# Tuning an antibody Fv against a molybdopterin synthase subunit

The target is the sulfur carrier subunit of molybdopterin synthase from Gammaproteobacteria, and the binder is an antibody Fv.

Target sequence: MVQLQFFASIREALGVGDEQLELPEDVRTVMELRYWLQQRSANWDQALSGTNILTAINHELVQGDANITDGDEIAWFPPVTGG

Starting design: VH: EVQLQESGPSLVKPSQTLSLTCSVTGDSITNDLWSWIRKFPGNKLEYMGYIDDSGKAYYHPSLKSRISITRDTSKNQYYLQLNSVTTEDTATYYCASFLVIVWGAGTTVTVSS VL: DIVLTQSPATLSVTPGDSVSLSCRASQSINQFLHWYQQKSHESPRLLIKYATTLESGIPSRFSGSGSGTDFTLSINSVETEDFGMYFCQQLVSFRMTFGGGTKLEIK

Here is the predicted structure of the unmutated complex.
């Protein structure tokens, strides 16, 4: 189980701010998880497609890809106020 | 074009509660996360905490027992309360966006009897 | 908390000199560092975001470099308007922290 959080315009586009998810068997990194979520619908794909989306694991921003494990909180932020 | 403006008292007595307002214009406060920062005499900056777009607040542990950050979405404002102040809380207080890209003008608060 | 150590504490220069300001982190913060300028009685002004990206409207004589633990703000040919305080800030941890600052003053 991981806890997902979606902020700001991502939250508005999706209509959800958080979700508990049992990781699919073949999802082990944050980039794999983002891609898996994007396959849910065209709306999910578009909401998570930005090149400037920031990702955090357990309240720390990550650079590039990172491993995720059960109990992690994973958050996505769009480009924020001021850029 | 987002602008932030702090308002509140410039003088607070020790043991009282410091209350500040941040007025946000140019965007809805529900479209981002918002923070409070203070600068002490001697130029030390401290990130006090933030409020997320759902209204949940997060605080630096050293302040957790006496800080509260809240909002009023209908006024497009968010607030700082700091309880039980001492002279060591004398500082210039800033509201800012979460990642500290946009700063308010700042308001100086003196804690003195 | 992640400690940011800025050096030197004070840097005295003549306009036209080129300078470098150091910020060192107690642990890796990747590229998640901002640089600010603050003049007396003003709010901080963002100069460099994410270690190397010049903020819109900031003169090109400012540049940032570094990643991980060692970061540098460079000012090529200091102008009189550049004197003031400079701060670094890490944003990798949501318990964000600032450096102690470097005062850039006229010699």
């Amino acid at each position: 189980m991981v806890q997902l959080q979606f902020f700001a315009s991502i939250r508005e586009a999706l209509g959800v701010g958080d979700e508990q998810l049992e990781l699919p068997e073949d999802v082990r990194t944050v980039m794999e998880l983002r891609y898996w979520l994007q396959q849910r619908s065209a709306n999910w794909d578009q909401a998570l497609s930005g090149t400037n989306i920031l990702t955090a694991i357990n309240h720390e921003l990550v650079q590039g890809d990172a491993n995720i494990t059960d109990g992690d909180e994973i958050a996505w932020f769009p480009p924020v106020t001021g850029g | 074009e987002v602008q932030l403006q702090e308002s509140g008292p410039s003088l607070v007595k020790p043991s009282q509660t410091l209350s500040l307002t941040c007025s946000v214009t140019g965007d809805s406060i529900t479209n981002d996360l918002w923070s409070w920062i203070r600068k002490f005499p001697g130029n030390k900056l401290e990130y006090m905490g933030y409020i997320d777009d759902s209204g949940k607040a997060y605080y630096h542990p050293s302040l957790k027992s006496r800080i509260s950050i809240t909002r009023d979405t209908s006024k497009n404002q968010y607030y700082l309360q700091l309880n039980s102040v001492t002279t060591e809380d004398t500082a210039t207080y800033y509201c800012a966006s979460f990642l500290v890209i946009v700063w308010g003008a700042g308001t100086t608060v003196t804690v003195s009897s | 908390d992640i400690v940011l150590t800025q050096s030197p504490a004070t840097l005295s220069v003549t306009p036209g000199d080129s300078v470098s300001l150091s910020c060192r982190a107690s642990q890796s913060i990747n590229q998640f560092l901002h640089w600010y300028q603050q003049k007396s009685h003003e709010s901080p002004r963002l100069l460099i975001k994410y270690a190397t990206t010049l903020e819109s409207g900031i003169p090109s004589r400012f540049s940032g470099s570094g990643s991980g633990t060692d970061f540098t703000l460079s000012i090529n040919s200091v102008e009189t308007e550049d004197f003031g305080m400079y701060f670094c800030q890490q944003l990798v941890s949501f318990r964000m922290t600032f450096g102690g600052g470097t005062k850039l003053e006229i010699k």

All structures and binding outcomes here are computed, and none has been measured. Residues are numbered sequentially along each chain, without an antibody numbering scheme.

The starting design sits with its heavy chain over target F7 and the C-terminal tail. Heavy-chain L33, D52 and D53 surround F7, and D53 forms a salt bridge with target R11. CDR-H3 covers target F77, V80 and G82, while heavy-chain D32 hydrogen bonds to target T81. The light chain follows the target loop from H59 to Q63, where light-chain V92 and F94 pair backbone to backbone with L61 and H59, respectively.

Each trial is compared with the reference, the leading design at that point, which begins as the starting design.

Trial 1. Heavy-chain L99Y replaces a CDR-H3 leucine that rests against target V80. The design is predicted to bind worse, and the reference stays. The tyrosine reaches target L54 and L61 as well as V80, and the backbone of heavy-chain T30 gains a hydrogen bond to target R11. However, heavy-chain V2 and D32 lose their hold on target T81. In these surroundings, the ring may fit only by disturbing the tail.

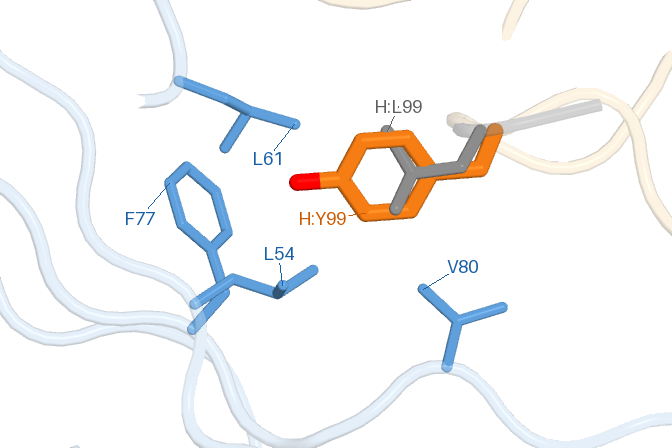
Heavy-chain L99Y with target L54, L61, F77 and V80, showing the old side chain in gray, the new one in orange and target residues in blue. Each close-up shows one of several predicted models, with close polar atoms joined by dashes; some don't hold up in repeat predictions, and the text doesn't count them.

Trial 2. Heavy-chain N31S is combined with light-chain H34N and L91F. In CDR-H1, N31 only grazes target A8 and E12; H34 in CDR-L1 has no lasting contact, and L91 in CDR-L3 brushes target L61. Computed binding goes up, and all three substitutions enter the reference. S31 hydrogen bonds to target E12, F91 settles against L61, and N34 stays clear of the target. Heavy-chain V100 also meets target V80. Better hydrophobic coverage may help, though no substitution can be credited separately. The T81 contacts lost in trial 1 disappear here too, so they seem dispensable.

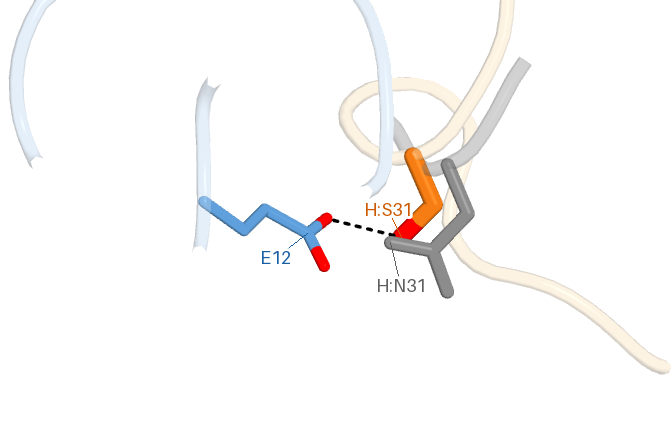
Heavy-chain N31S beside target E12.

Trial 3. Heavy-chain I101D puts a negative charge in CDR-H3, where the isoleucine now makes no consistent contact with the target. The modelled interaction gets weaker, so the substitution is dropped. The aspartate lies against target V80, which gains contact with light-chain Y50 and loses it with heavy-chain V100. D101 forms no hydrogen bond to the target in this structure, and probably pays for shedding water without getting much back.

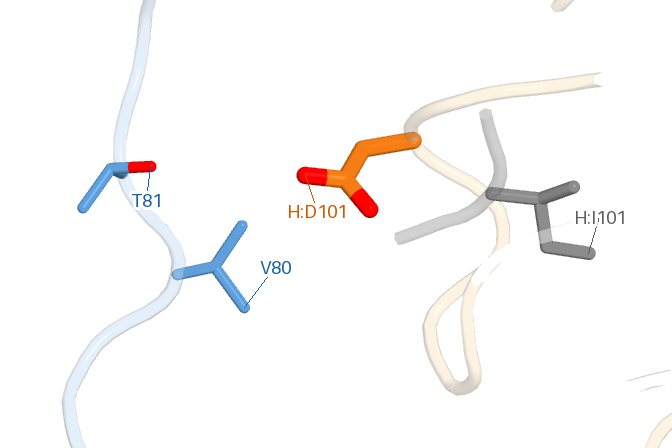
Heavy-chain I101D near target V80 and T81.

Trial 4. Heavy-chain F98L comes with light-chain V92A and S93K. F98 in CDR-H3 contacts target F77. In CDR-L3, V92 both touches and pairs backbones with target L61, while S93 skims H59 and E60. This combination comes out behind in the prediction and is set aside. L98 still meets F77, A92 keeps only the backbone bond, and K93 lies along E60 without forming a salt bridge. Heavy-chain D27 ends up near the like charge of target E12, and hydrogen bonds from heavy-chain S31 to E12 and light-chain Q31 to target Q63 vanish. These changes and the smaller hydrophobic side chains may outweigh new bonds to target A8 and H59.

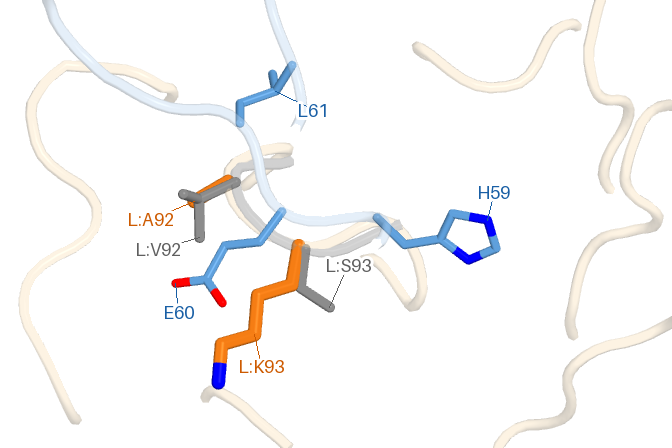
Light-chain V92A and S93K alongside target H59, E60 and L61.

Trial 5. Heavy-chain D53T alters the CDR-H2 aspartate that touches target F7, bonds to the A8 backbone and forms the salt bridge with R11. Computed binding goes down, leaving the reference unchanged. Threonine keeps the F7 contact and hydrogen bonds to R11, but gives up both the charge pairing and the A8 bond. New contacts elsewhere do not compensate, which suggests that a carboxylate suits this spot beside the arginine.

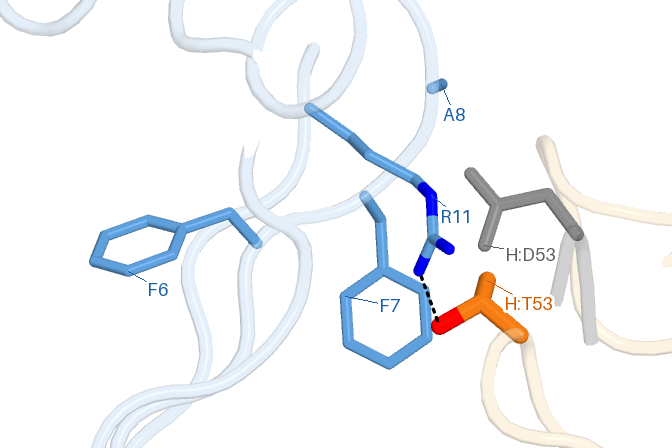
Heavy-chain D53T with target F6, F7, A8 and R11.

Trial 6. Heavy-chain L99Y joins light-chain V92A and F94M. At this point L99 only brushes target L54 and V80, V92 sits on L61, and F94 spans A56, H59, L61 and F77. The design comes out ahead in the prediction and becomes the reference. Y99 lies against L54 and V80 and hydrogen bonds to the backbone of target P78. A92 and M94 preserve the backbone pairing, and M94 keeps the phenylalanine's contacts apart from A56. Light-chain Y50 and heavy-chain I101 also close in on V80. The tyrosine fared differently in trial 1, so its value seems to depend on its surroundings; the changes in CDR-L3 may let it sit differently.

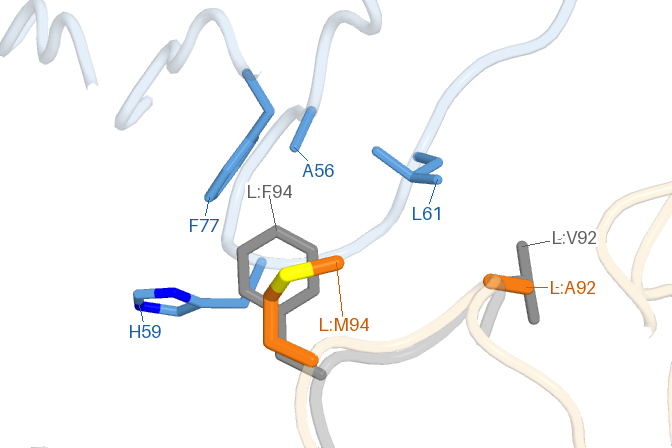
Light-chain F94M and V92A with target A56, H59, L61 and F77.

Trial 7. Heavy-chain D52S and Y99L are tried with light-chain S93K. D52 in CDR-H2 touches target F7, Y99 engages L54, V80 and the P78 backbone, and S93 has only glancing contact with H59 and E60. The design is predicted to bind far worse and is discarded. No reliable placement on the target emerges, so there are no new contacts to read. Removing the tyrosine's ring and hydroxyl is a plausible cause, but either of the other substitutions could contribute.

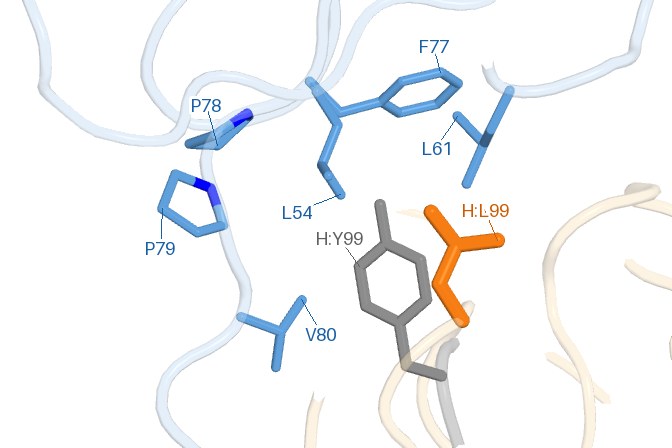
The site of heavy-chain Y99L, with target L54, L61 and F77 through V80.

Trial 8. Three heavy-chain substitutions come together: D52N, Y58S and Y99W. D52 rests on target F7, Y58 in CDR-H2 grazes Q5 and F7, and Y99 holds L54, V80 and the P78 backbone. The modelled interaction gets weaker, and the reference stands. N52 retains F7, while S58 falls out of contact. Tryptophan spreads over target L54, L61, F77 and V80 but lacks the P78 bond, and light-chain M94 loses F77. The bigger ring may crowd its neighbour, although the CDR-H2 changes could also be responsible.

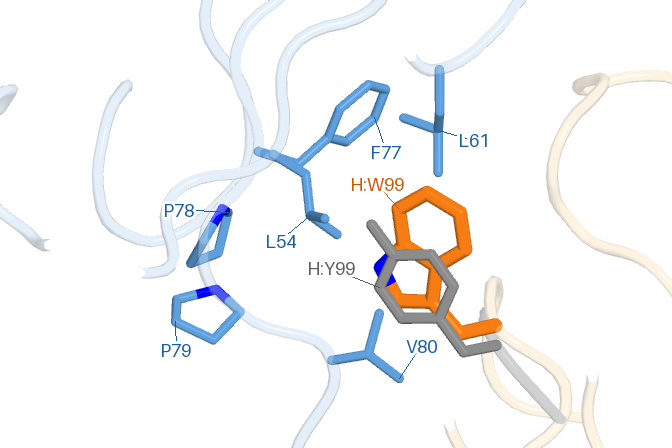
Heavy-chain Y99W among target L54, L61 and F77 through V80.

Trial 9. Light-chain F91A removes the CDR-L3 ring that now bridges target L61 and V80. Computed binding drops sharply, and F91 is retained. The complex can no longer be modelled with confidence. Because this substitution is made alone, it is good evidence that the phenylalanine matters, probably by filling the hydrophobic space between the target's loop and tail.

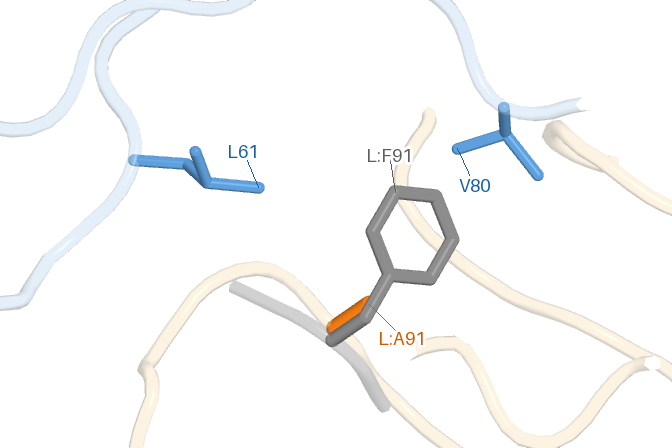
The site of light-chain F91A, with target L61 and V80.

Trial 10. Heavy-chain V102L accompanies light-chain N30F and K49V. V102 in CDR-H3 grazes target G83, N30 in CDR-L1 contacts Q63, and framework residue K49 skims V80, T81 and G82. Predicted binding is about the same, so the reference is kept. F30 still meets Q63, V49 just reaches V80, and L102 makes no sustained contact. Light-chain E55 gains contacts with G82 and G83, while heavy-chain Y99 loses its bond to target P78. These positions may be tolerant, or gains and losses may cancel.

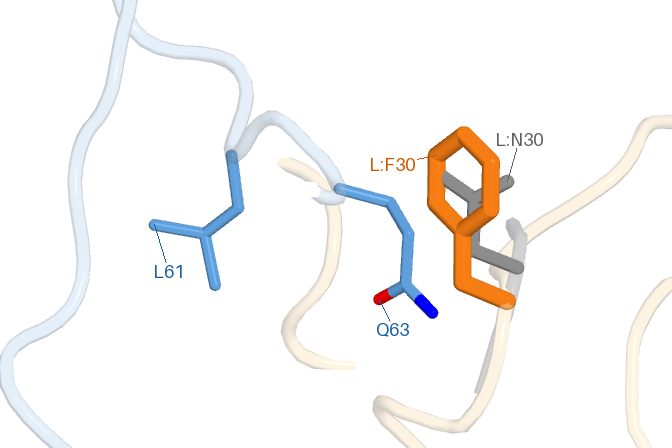
Light-chain N30F near target L61 and Q63.

Trial 11. Heavy-chain T30S takes a methyl group from a CDR-H1 residue that currently has no regular contact with the target. The prediction is essentially unchanged, and T30 stays. Serine makes no contact either, as might be expected of a conservative change away from the interface core.

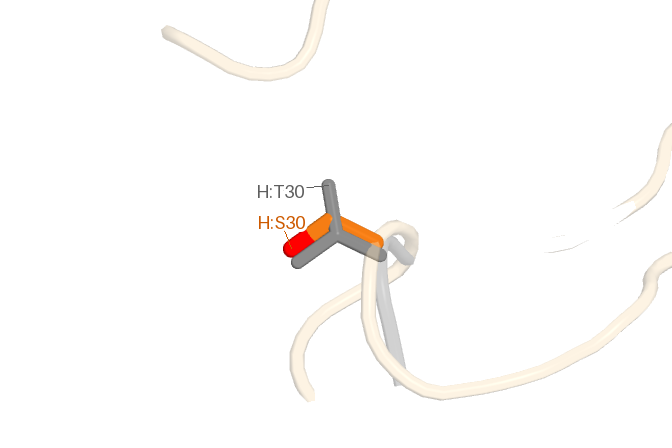
Heavy-chain T30S, with no target residue close enough to be drawn.

Trial 12. Heavy-chain S31L is paired with light-chain K49A and F91W. S31 now only brushes target A8 and E12, K49 skims the tail, and F91 sits between target L61 and V80. The design comes out far behind in the prediction and is not kept. L31 remains peripheral, A49 loses touch, and W91 meets the same residues as phenylalanine. Meanwhile, heavy-chain Y99 loses its P78 bond and light-chain M94 leaves target F77. Tryptophan may be too bulky for this space, though its effect is not isolated.

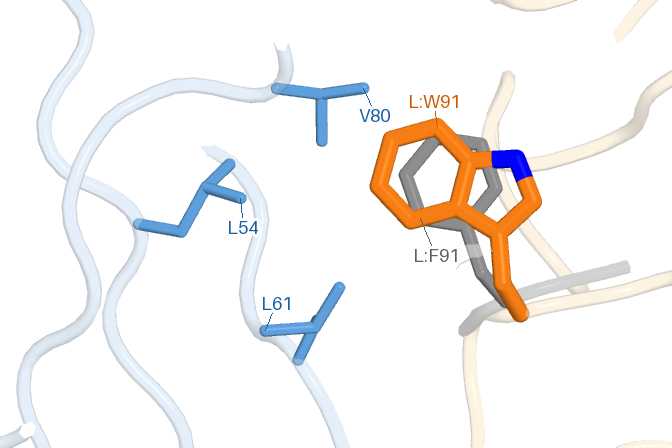
Light-chain F91W with target L54, L61 and V80.

Trial 13. Heavy-chain I101D is tried on the current reference, where the isoleucine lies along target V80, T81 and G82. The modelled interaction gets stronger, and D101 is carried forward. The aspartate keeps contact with V80 and G82 and hydrogen bonds to the backbones of T81 and G82. Light-chain K49 also bonds to the T81 backbone, and light-chain Y50 reaches target L54. The same substitution found no such partners in trial 3. The changes from trial 6 have probably brought position 101 and the tail close enough for backbone amides to satisfy the carboxylate.

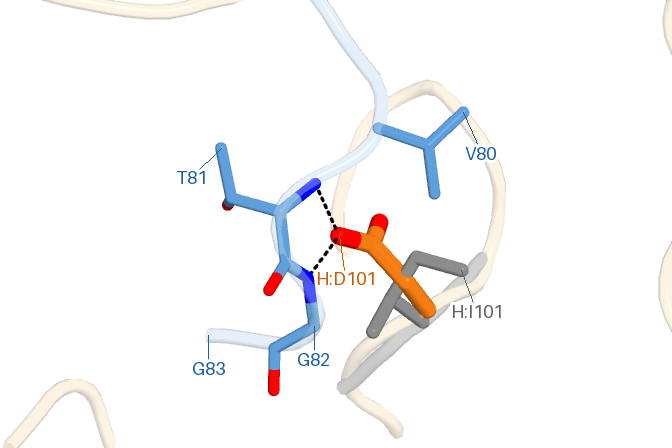
Heavy-chain I101D beside target V80, T81, G82 and G83.

Trial 14. Light-chain N34K replaces a CDR-L1 asparagine that lightly touches target V80. Predicted binding is much worse, and N34 remains. The variant yields no dependable bound structure. This position typically lies where the two antibody chains meet, so a long, charged side chain probably disrupts the surface that receives V80.

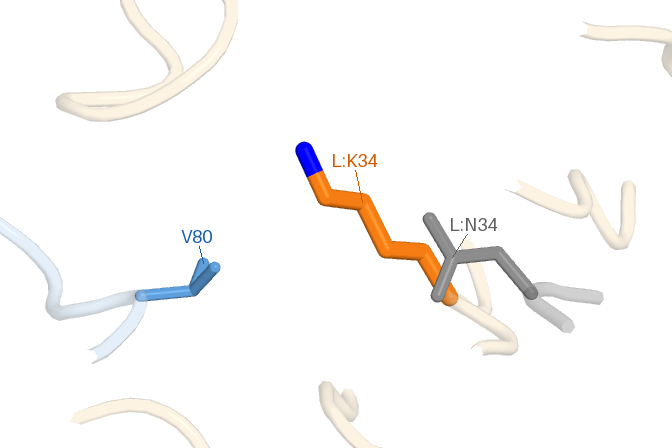
The site of light-chain N34K, near target V80.

Trial 15. Heavy-chain T30D and L33V are combined with light-chain E55H. In CDR-H1, T30 now bonds through its backbone to target R11, and L33 contacts F7; E55 in CDR-L2 grazes T81 and G82. Computed binding falls a long way, and the reference holds. D30 loses the R11 bond, V33 still touches F7, and H55 gains contact and a hydrogen bond with G82. The shorter valine may cover F7 less well, but the contacts do not explain so large a drop.

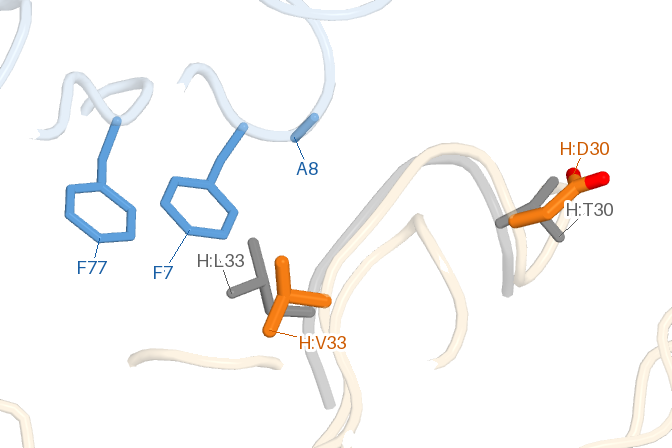
Heavy-chain L33V and T30D with target F7, A8 and F77.

Trial 16. Heavy-chain Y99L comes with light-chain A92G and M94F. Y99 covers target L54, P79 and V80 and bonds to the P78 backbone. A92 pairs with the L61 backbone, and M94 pairs with H59 while touching L61 and F77. The design is predicted to bind far worse, so none of these is adopted. G92 and F94 keep the backbone bonds, and F94 regains target A56. L99, however, reaches only V80, and light-chain K49 loses its contact there. As in trial 7, losing the tyrosine is a likely contributor, and glycine may also loosen CDR-L3.

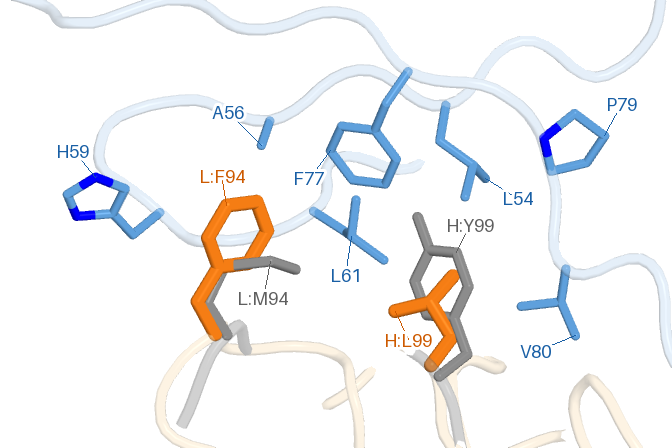
Light-chain M94F and heavy-chain Y99L with target L54, A56, H59, L61, F77, P79 and V80.

The best design overall is the reference from trial 13. It carries heavy-chain N31S, L99Y and I101D and light-chain H34N, L91F, V92A and F94M. Its interface is modelled with confidence, and it is predicted to bind far better than the starting design.

Final design: VH: EVQLQESGPSLVKPSQTLSLTCSVTGDSITSDLWSWIRKFPGNKLEYMGYIDDSGKAYYHPSLKSRISITRDTSKNQYYLQLNSVTTEDTATYYCASFYVDVWGAGTTVTVSS VL: DIVLTQSPATLSVTPGDSVSLSCRASQSINQFLNWYQQKSHESPRLLIKYATTLESGIPSRFSGSGSGTDFTLSINSVETEDFGMYFCQQFASMRMTFGGGTKLEIK

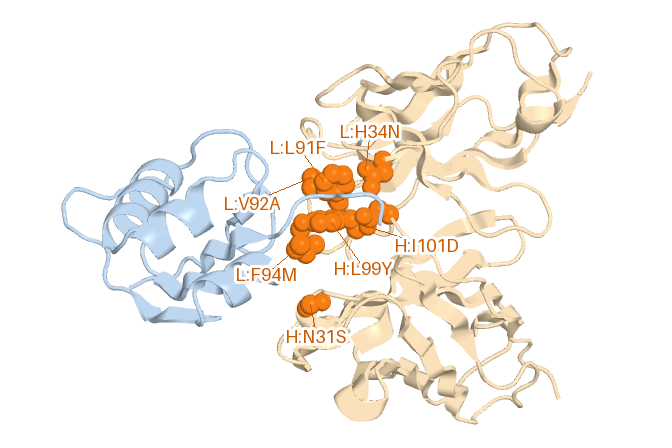
The whole final complex, with the target in pale blue, the binder in pale orange and side chains that differ from the start as orange spheres.

The predictions favor a binder that covers the hydrophobic patch of target L54, L61, F77 and V80 with closely fitting side chains. Light-chain F91 has the clearest support, working alongside heavy-chain F98 and Y99 and light-chain Y50 and M94. The tyrosine at heavy-chain 99 is favored in the company of light-chain A92 and M94, whose backbones pair with target L61 and H59.

Around that patch, the predictions favor well-placed carboxylates. Heavy-chain D53 pairs with target R11, next to where L33 and D52 cover target F7. Heavy-chain D101 suits the backbone of target T81 and G82, provided the surrounding residues put it within reach.

The changes to avoid are alanine at light-chain 91, lysine at light-chain 34 and giving up the charge at heavy-chain 53. Tryptophan at light-chain 91 or heavy-chain 99, and a return to leucine at 99, also look unfavorable, though these are tested only in combination. Throughout, the predictions favor side chains that fit their neighbours, so a substitution is worth retesting once those neighbours change.